Nanobody Mutations Against a DUF4219 Domain-Containing Protein: Questions and Answers

The target is a DUF4219 domain-containing protein from Amygdaloideae, shown here as the modelled sequence: MTDTVVPSLIVHKLLNQNNYEVWSSRVKTYLLAKDLWDIVEATTEPPKREDGEVEYKAWRKSNAEALHFIRISCGEDTFSFIRGTSTAKVAWDILAEKLKPAEASQATGTGMCTFALSI

The starting nanobody, numbered sequentially along the chain like the target: QVQLQESGGGLVQPGGSLRLSCSASGSLNSNYLLGWYRQALGKQRELVANISGDGNAAYIDSVKGRFTISRDNAKNMVYLQMNSLKPEDTAVYFCNAVNTRPEGGLSPKFYWGQGTQVTVSS

All structures and binding effects here are computed, not measured, and may be mistaken.

1. Q: Does N56Y/L106G weaken the interaction between the binder and the target? A: Yes, it is predicted to weaken it greatly, so the starting design stays the baseline. In the baseline, N56 in CDR2 lies against the target's R83, while L106 in CDR3 covers T44, E45 and K89. Tyrosine would add an aromatic ring at 56, and glycine would remove the side chain at 106. The model finds no pose it can trust for this candidate, and the old contacts alone do not explain so large a fall.

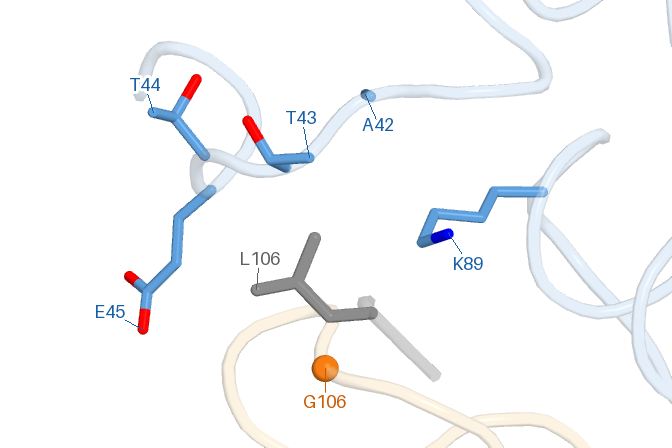
L106G laid onto the baseline's pose, with the old side chain gray, the new one orange and target residues A42, T43, T44, E45 and K89 blue. The close-ups each come from a single predicted structure, whose polar contacts are dashed; the description keeps to bonds found in a majority of the models.

2. Q: Up, down, or flat: binding after L33F/N56G/S107L? A: Down, and by a large margin in the prediction; the baseline stays. L33 in CDR1 rests on the target's F81 and K98, N56 touches R83, and S107 in CDR3 only grazes K89 and D93. The candidate's placement is too uncertain to read new contacts from. One possible reason is that leucine at 107 puts an oily side chain beside two charged residues, but the three mutations cannot be separated.

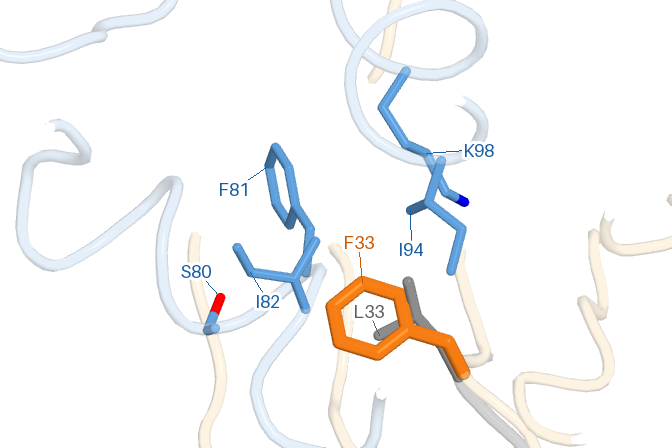
L33F laid onto the baseline's pose, with target residues S80, F81, I82, I94 and K98.

3. Q: If the A58D/L106G variant were made, would it lose grip on the target? A: Yes, its grip is expected to loosen greatly, and the baseline is kept. A58 in CDR2 sits against the target's D77, and L106 covers T44, E45 and K89. Aspartate at 58 would place a negative charge next to the negative D77, a likely source of repulsion. No reliable pose emerges to confirm this, and L106G changes at the same time.

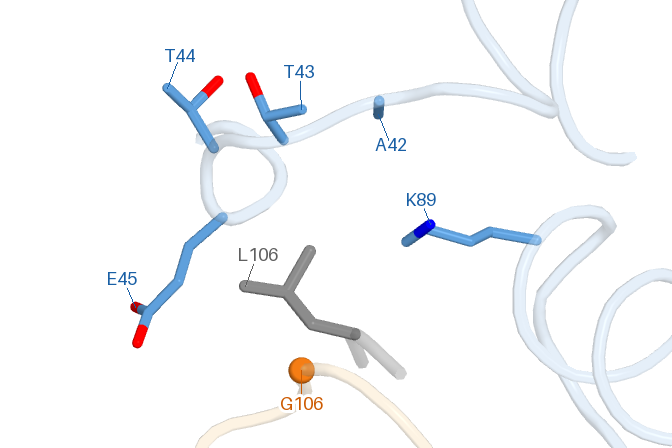
L106G laid onto the baseline's pose, with target residues A42, T43, T44, E45 and K89.

4. Q: Should L33F/F110M be considered a gain-of-binding variant? A: No, it is predicted to lose binding, again by a lot; the baseline does not change. L33 contacts the target's F81 and K98, and F110 in CDR3 lies against I94 and E97. Methionine is still apolar but lacks phenylalanine's aromatic ring, which may cost contact at 110. That is only an inference, since the candidate's pose is unreliable and L33F could contribute too.

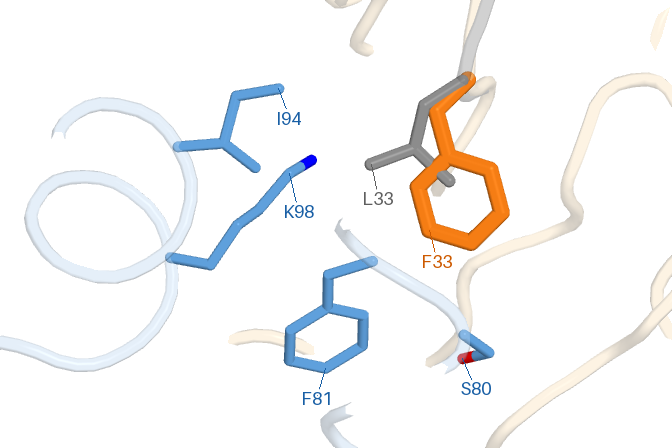
L33F laid onto the baseline's pose, with target residues S80, F81, I94 and K98.

5. Q: How does N50M/G105V alter the way the binder recognises the target? A: Recognition worsens sharply in the prediction, so the baseline holds. N50 in CDR2 touches the target's F81 and hydrogen-bonds to K98, while G105 in CDR3 uses its backbone to hydrogen-bond to T87. Methionine cannot replace asparagine's polar side chain, so the link to K98 is probably lost. The model offers no dependable pose to test that, nor to show what valine does at 105.

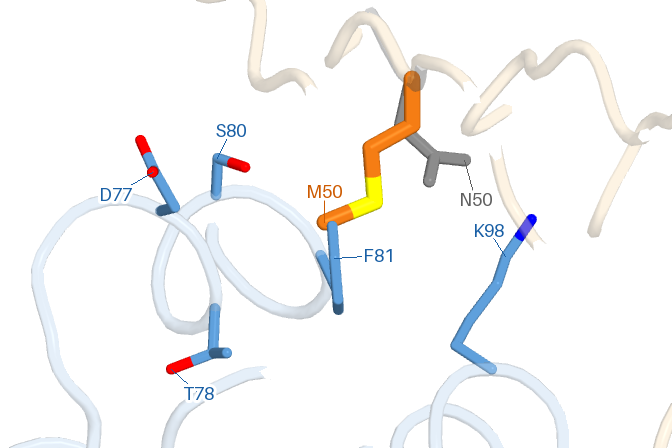
N50M laid onto the baseline's pose, with target residues D77, T78, S80, F81 and K98.

6. Q: Is this binder improved by D54G/L106F? A: It appears not; binding is predicted to worsen greatly, and the baseline stays. D54 in CDR2 forms a salt bridge with the target's R83, and L106 covers T44, E45 and K89. Glycine has no charge to pair with R83, which may explain part of the loss. Phenylalanine at 106 is larger than leucine, but without a trustworthy pose its share is unknown.

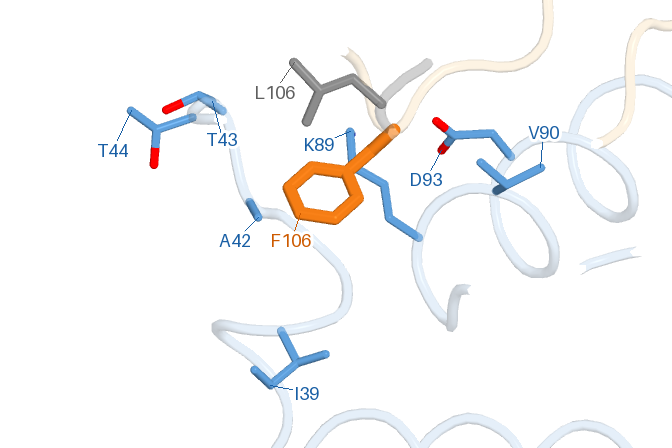
L106F laid onto the baseline's pose, with target residues I39, A42, T43, T44, K89, V90 and D93.

7. Q: Does A58T/R101Q weaken the interaction between the binder and the target? A: No, the interaction is predicted to tighten, and this candidate becomes the baseline. T58 keeps the contact with the target's D77. In CDR3, R101 hydrogen-bonds to the backbone of G84; Q101 keeps that bond and adds one to S86. The D54 salt bridge with R83 and the G105 backbone bond to T87 both disappear, so the gain comes despite losses. Glutamine's polar side chain, which suits S86, may help offset them.

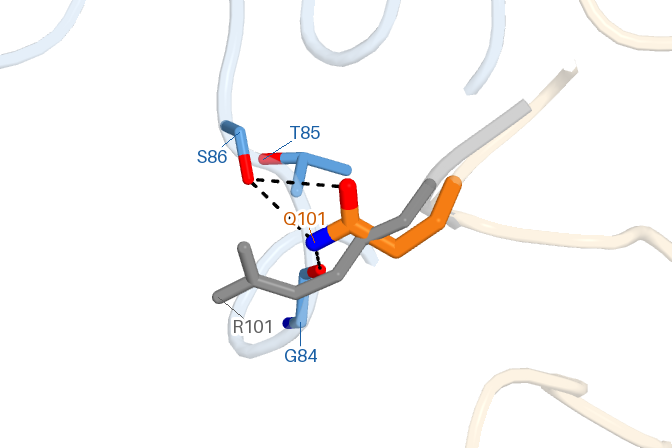
R101Q, with target residues G84, T85 and S86.

8. Q: Up, down, or flat: binding after D54N/N96L? A: Down, by a large predicted margin; the baseline with T58 and Q101 stays. In it, D54 only skims the target's R83, while N96 in CDR3 hydrogen-bonds to K98. Leucine has no polar group to offer K98, a plausible reason for some of the loss. Asparagine also removes the negative charge at 54, and the candidate's pose is too doubtful to divide the blame.

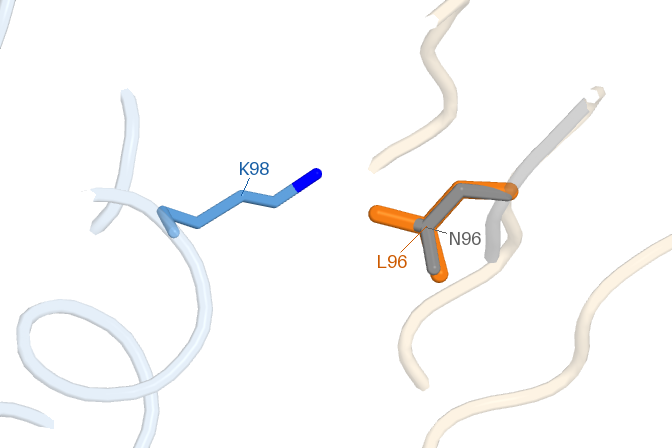
N96L laid onto the baseline's pose, with target residue K98.

9. Q: If the S107R/F110L variant were made, would it lose grip on the target? A: Yes, its grip is expected to loosen greatly, and the baseline remains. S107 hydrogen-bonds to the target's K89 and D93; R107 gives these up for a salt bridge with E97. F110 contacts I94 and E97, but L110 reaches only E97. Y37, in the framework, also loses K98. The smaller leucine probably covers less of the target, and the new salt bridge does not make up for the combined losses.

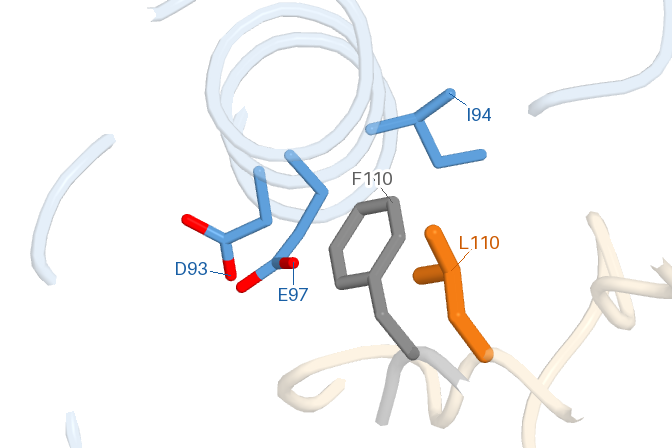
F110L, with target residues D93, I94 and E97.

10. Q: Should G105K/F110Y be considered a gain-of-binding variant? A: No, it is predicted to lose much of its binding; the baseline stays. G105 passes close to the target's P46, T87, K89 and V90, and F110 lies on I94 and E97. Lysine would bring a positive charge near the positive K89, which may be unfavorable. Tyrosine keeps the ring at 110 but adds a polar hydroxyl. The model does not settle on a pose, so neither effect can be isolated.

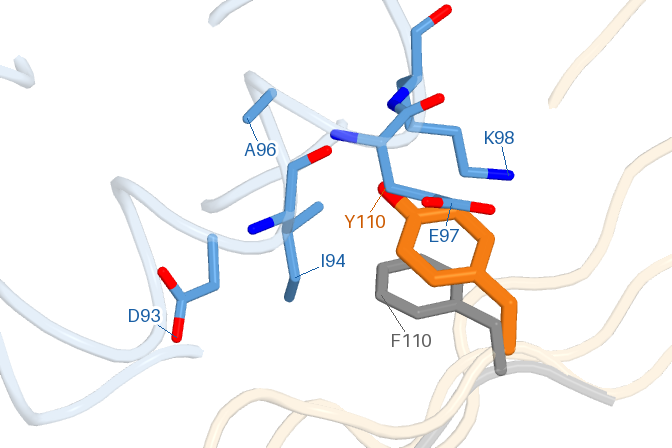
F110Y laid onto the baseline's pose, with target residues D93, I94, A96, E97 and K98.

11. Q: How does L28I/S52A/N56Y alter the way the binder recognises the target? A: Recognition is predicted to improve, and the candidate becomes the baseline. The clearest change is in CDR2, where N56 barely met the target's S80 and R83: Y56 now hydrogen-bonds to E76 and D77 and lies against both and S80. Tyrosine's large, partly polar ring probably suits this mixed surface. Nearby, N50 gains contact with K98, T58 with F81, and D54 regains its salt bridge with R83. Residue 28, in CDR1, has no steady contact before or after, and residue 52 merely brushes S80 in both.

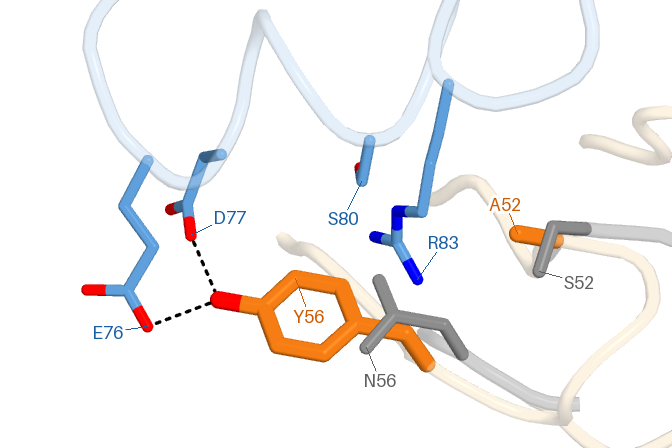
N56Y and S52A, with target residues E76, D77, S80 and R83.

12. Q: Is this binder improved by G105E/L106I? A: It appears not; essentially nothing changes in the prediction, and the baseline with Y56 is kept. G105's backbone hydrogen bond to the target's T87 is lost, and E105 finds no steady partner. I106 keeps the contacts with T44, E45 and K89 and adds T43. Isoleucine and leucine are similar in size and polarity, so this swap is probably mild. The small gain at 106 may balance the loss at 105.

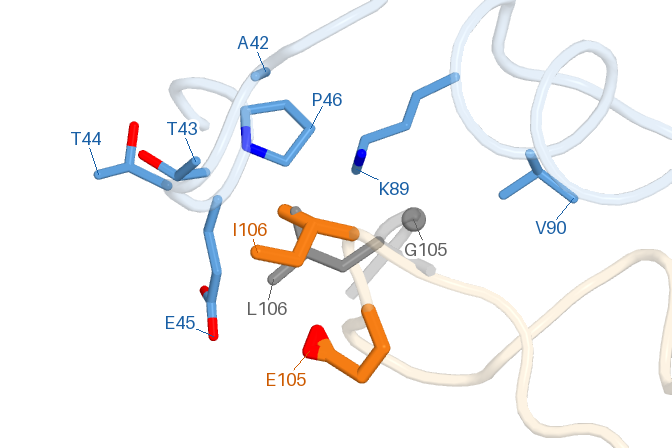
L106I and G105E, with target residues A42, T43, T44, E45, P46, K89 and V90.

13. Q: Does N96Q/L106G weaken the interaction between the binder and the target? A: No, the interaction is predicted to tighten, and this candidate becomes the baseline. N96 hydrogen-bonds to the target's K98; Q96, one carbon longer and still polar, bonds to both E97 and K98, which may account for the gain. G106 gives up T44, E45 and K89 and merely brushes P46 and V90, while P108 loses I94. L106G accompanied large losses in two earlier candidates, so its effect seems to depend on its surroundings.

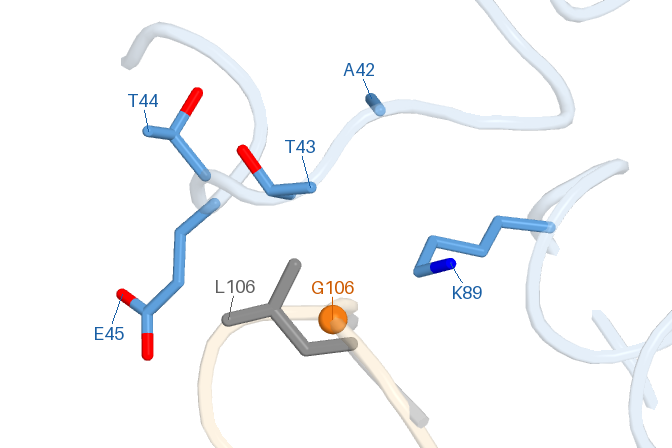
L106G, with target residues A42, T43, T44, E45 and K89.

14. Q: Up, down, or flat: binding after L34V/T58D/Q101N? A: Down, according to the prediction, so the baseline with Q96 and G106 stays. D58 still touches the target's D77, but now as one negative charge beside another, a likely penalty. Y56 loses its hydrogen bond to D77 and gains contact with R83; the backbone bonds from Y59 to Q17 and from G105 to T87 also go. N101 still hydrogen-bonds to G84 and S86, and residue 34, in CDR1, has no steady target contact either way.

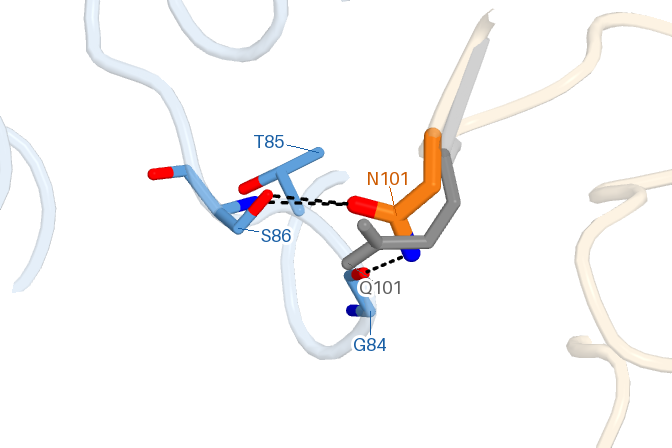
Q101N, with target residues G84, T85 and S86.

15. Q: If the Y56Q/P108S variant were made, would it lose grip on the target? A: Yes, its grip is expected to loosen, and the baseline stays. Y56 hydrogen-bonds to the target's E76 and D77 and rests on E76 and S80; Q56 keeps only S80 and gains a hydrogen bond to R83. Losing the aromatic ring probably reduces contact here. In CDR3, P108 lies on V90 and D93, whereas S108 barely reaches V90. G105's backbone bond to T87 is lost too, and the two mutations cannot be told apart.

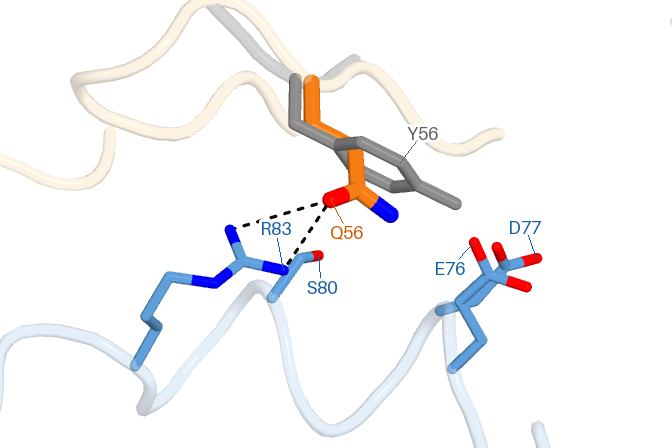
Y56Q, with target residues E76, D77, S80 and R83.

The overall best is the candidate from paragraph 13, predicted to bind far better than the start. It carries L28I, S52A, N56Y, A58T, N96Q, R101Q and L106G: QVQLQESGGGLVQPGGSLRLSCSASGSINSNYLLGWYRQALGKQRELVANIAGDGYATYIDSVKGRFTISRDNAKNMVYLQMNSLKPEDTAVYFCQAVNTQPEGGGSPKFYWGQGTQVTVSS

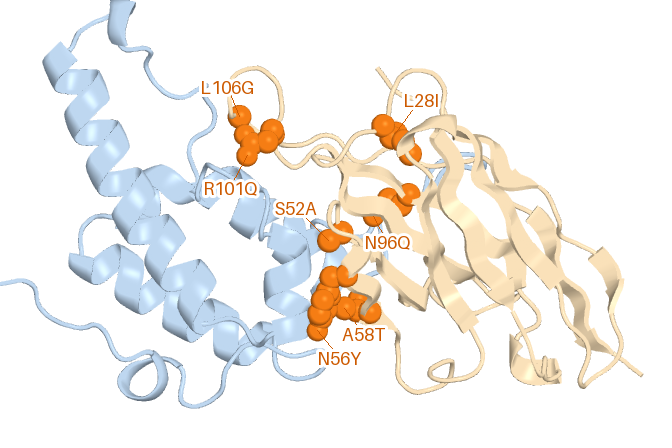
The whole final complex, with the target pale blue, the binder pale orange and the side chains that differ from the start shown as orange spheres.

What does this target want from a binder? In CDR2, the predictions favor tyrosine at 56, facing the target's E76, D77 and S80, though N56Y failed beside L106G in the starting design. They favor a negative aspartate at 54 for R83, polar asparagine at 50 for K98, and a small, uncharged residue at 58. Aspartate at 58, next to D77, is best avoided: both candidates carrying it lose binding.

In CDR3, they favor polar glutamine at 96 for E97 and K98, and at 101 for G84 and S86. Phenylalanine at 110 looks worth keeping against I94 and E97, since candidates with methionine, leucine or tyrosine there all fall sharply. Proline at 108 and leucine at 33 also look safer unchanged. Position 105 tolerates glutamate beside L106I, but valine and lysine appear in much weaker candidates. Position 106 depends on context, with glycine both losing and winning. Most of these mutations were tried together, so each lesson is a lead to test, not a settled rule.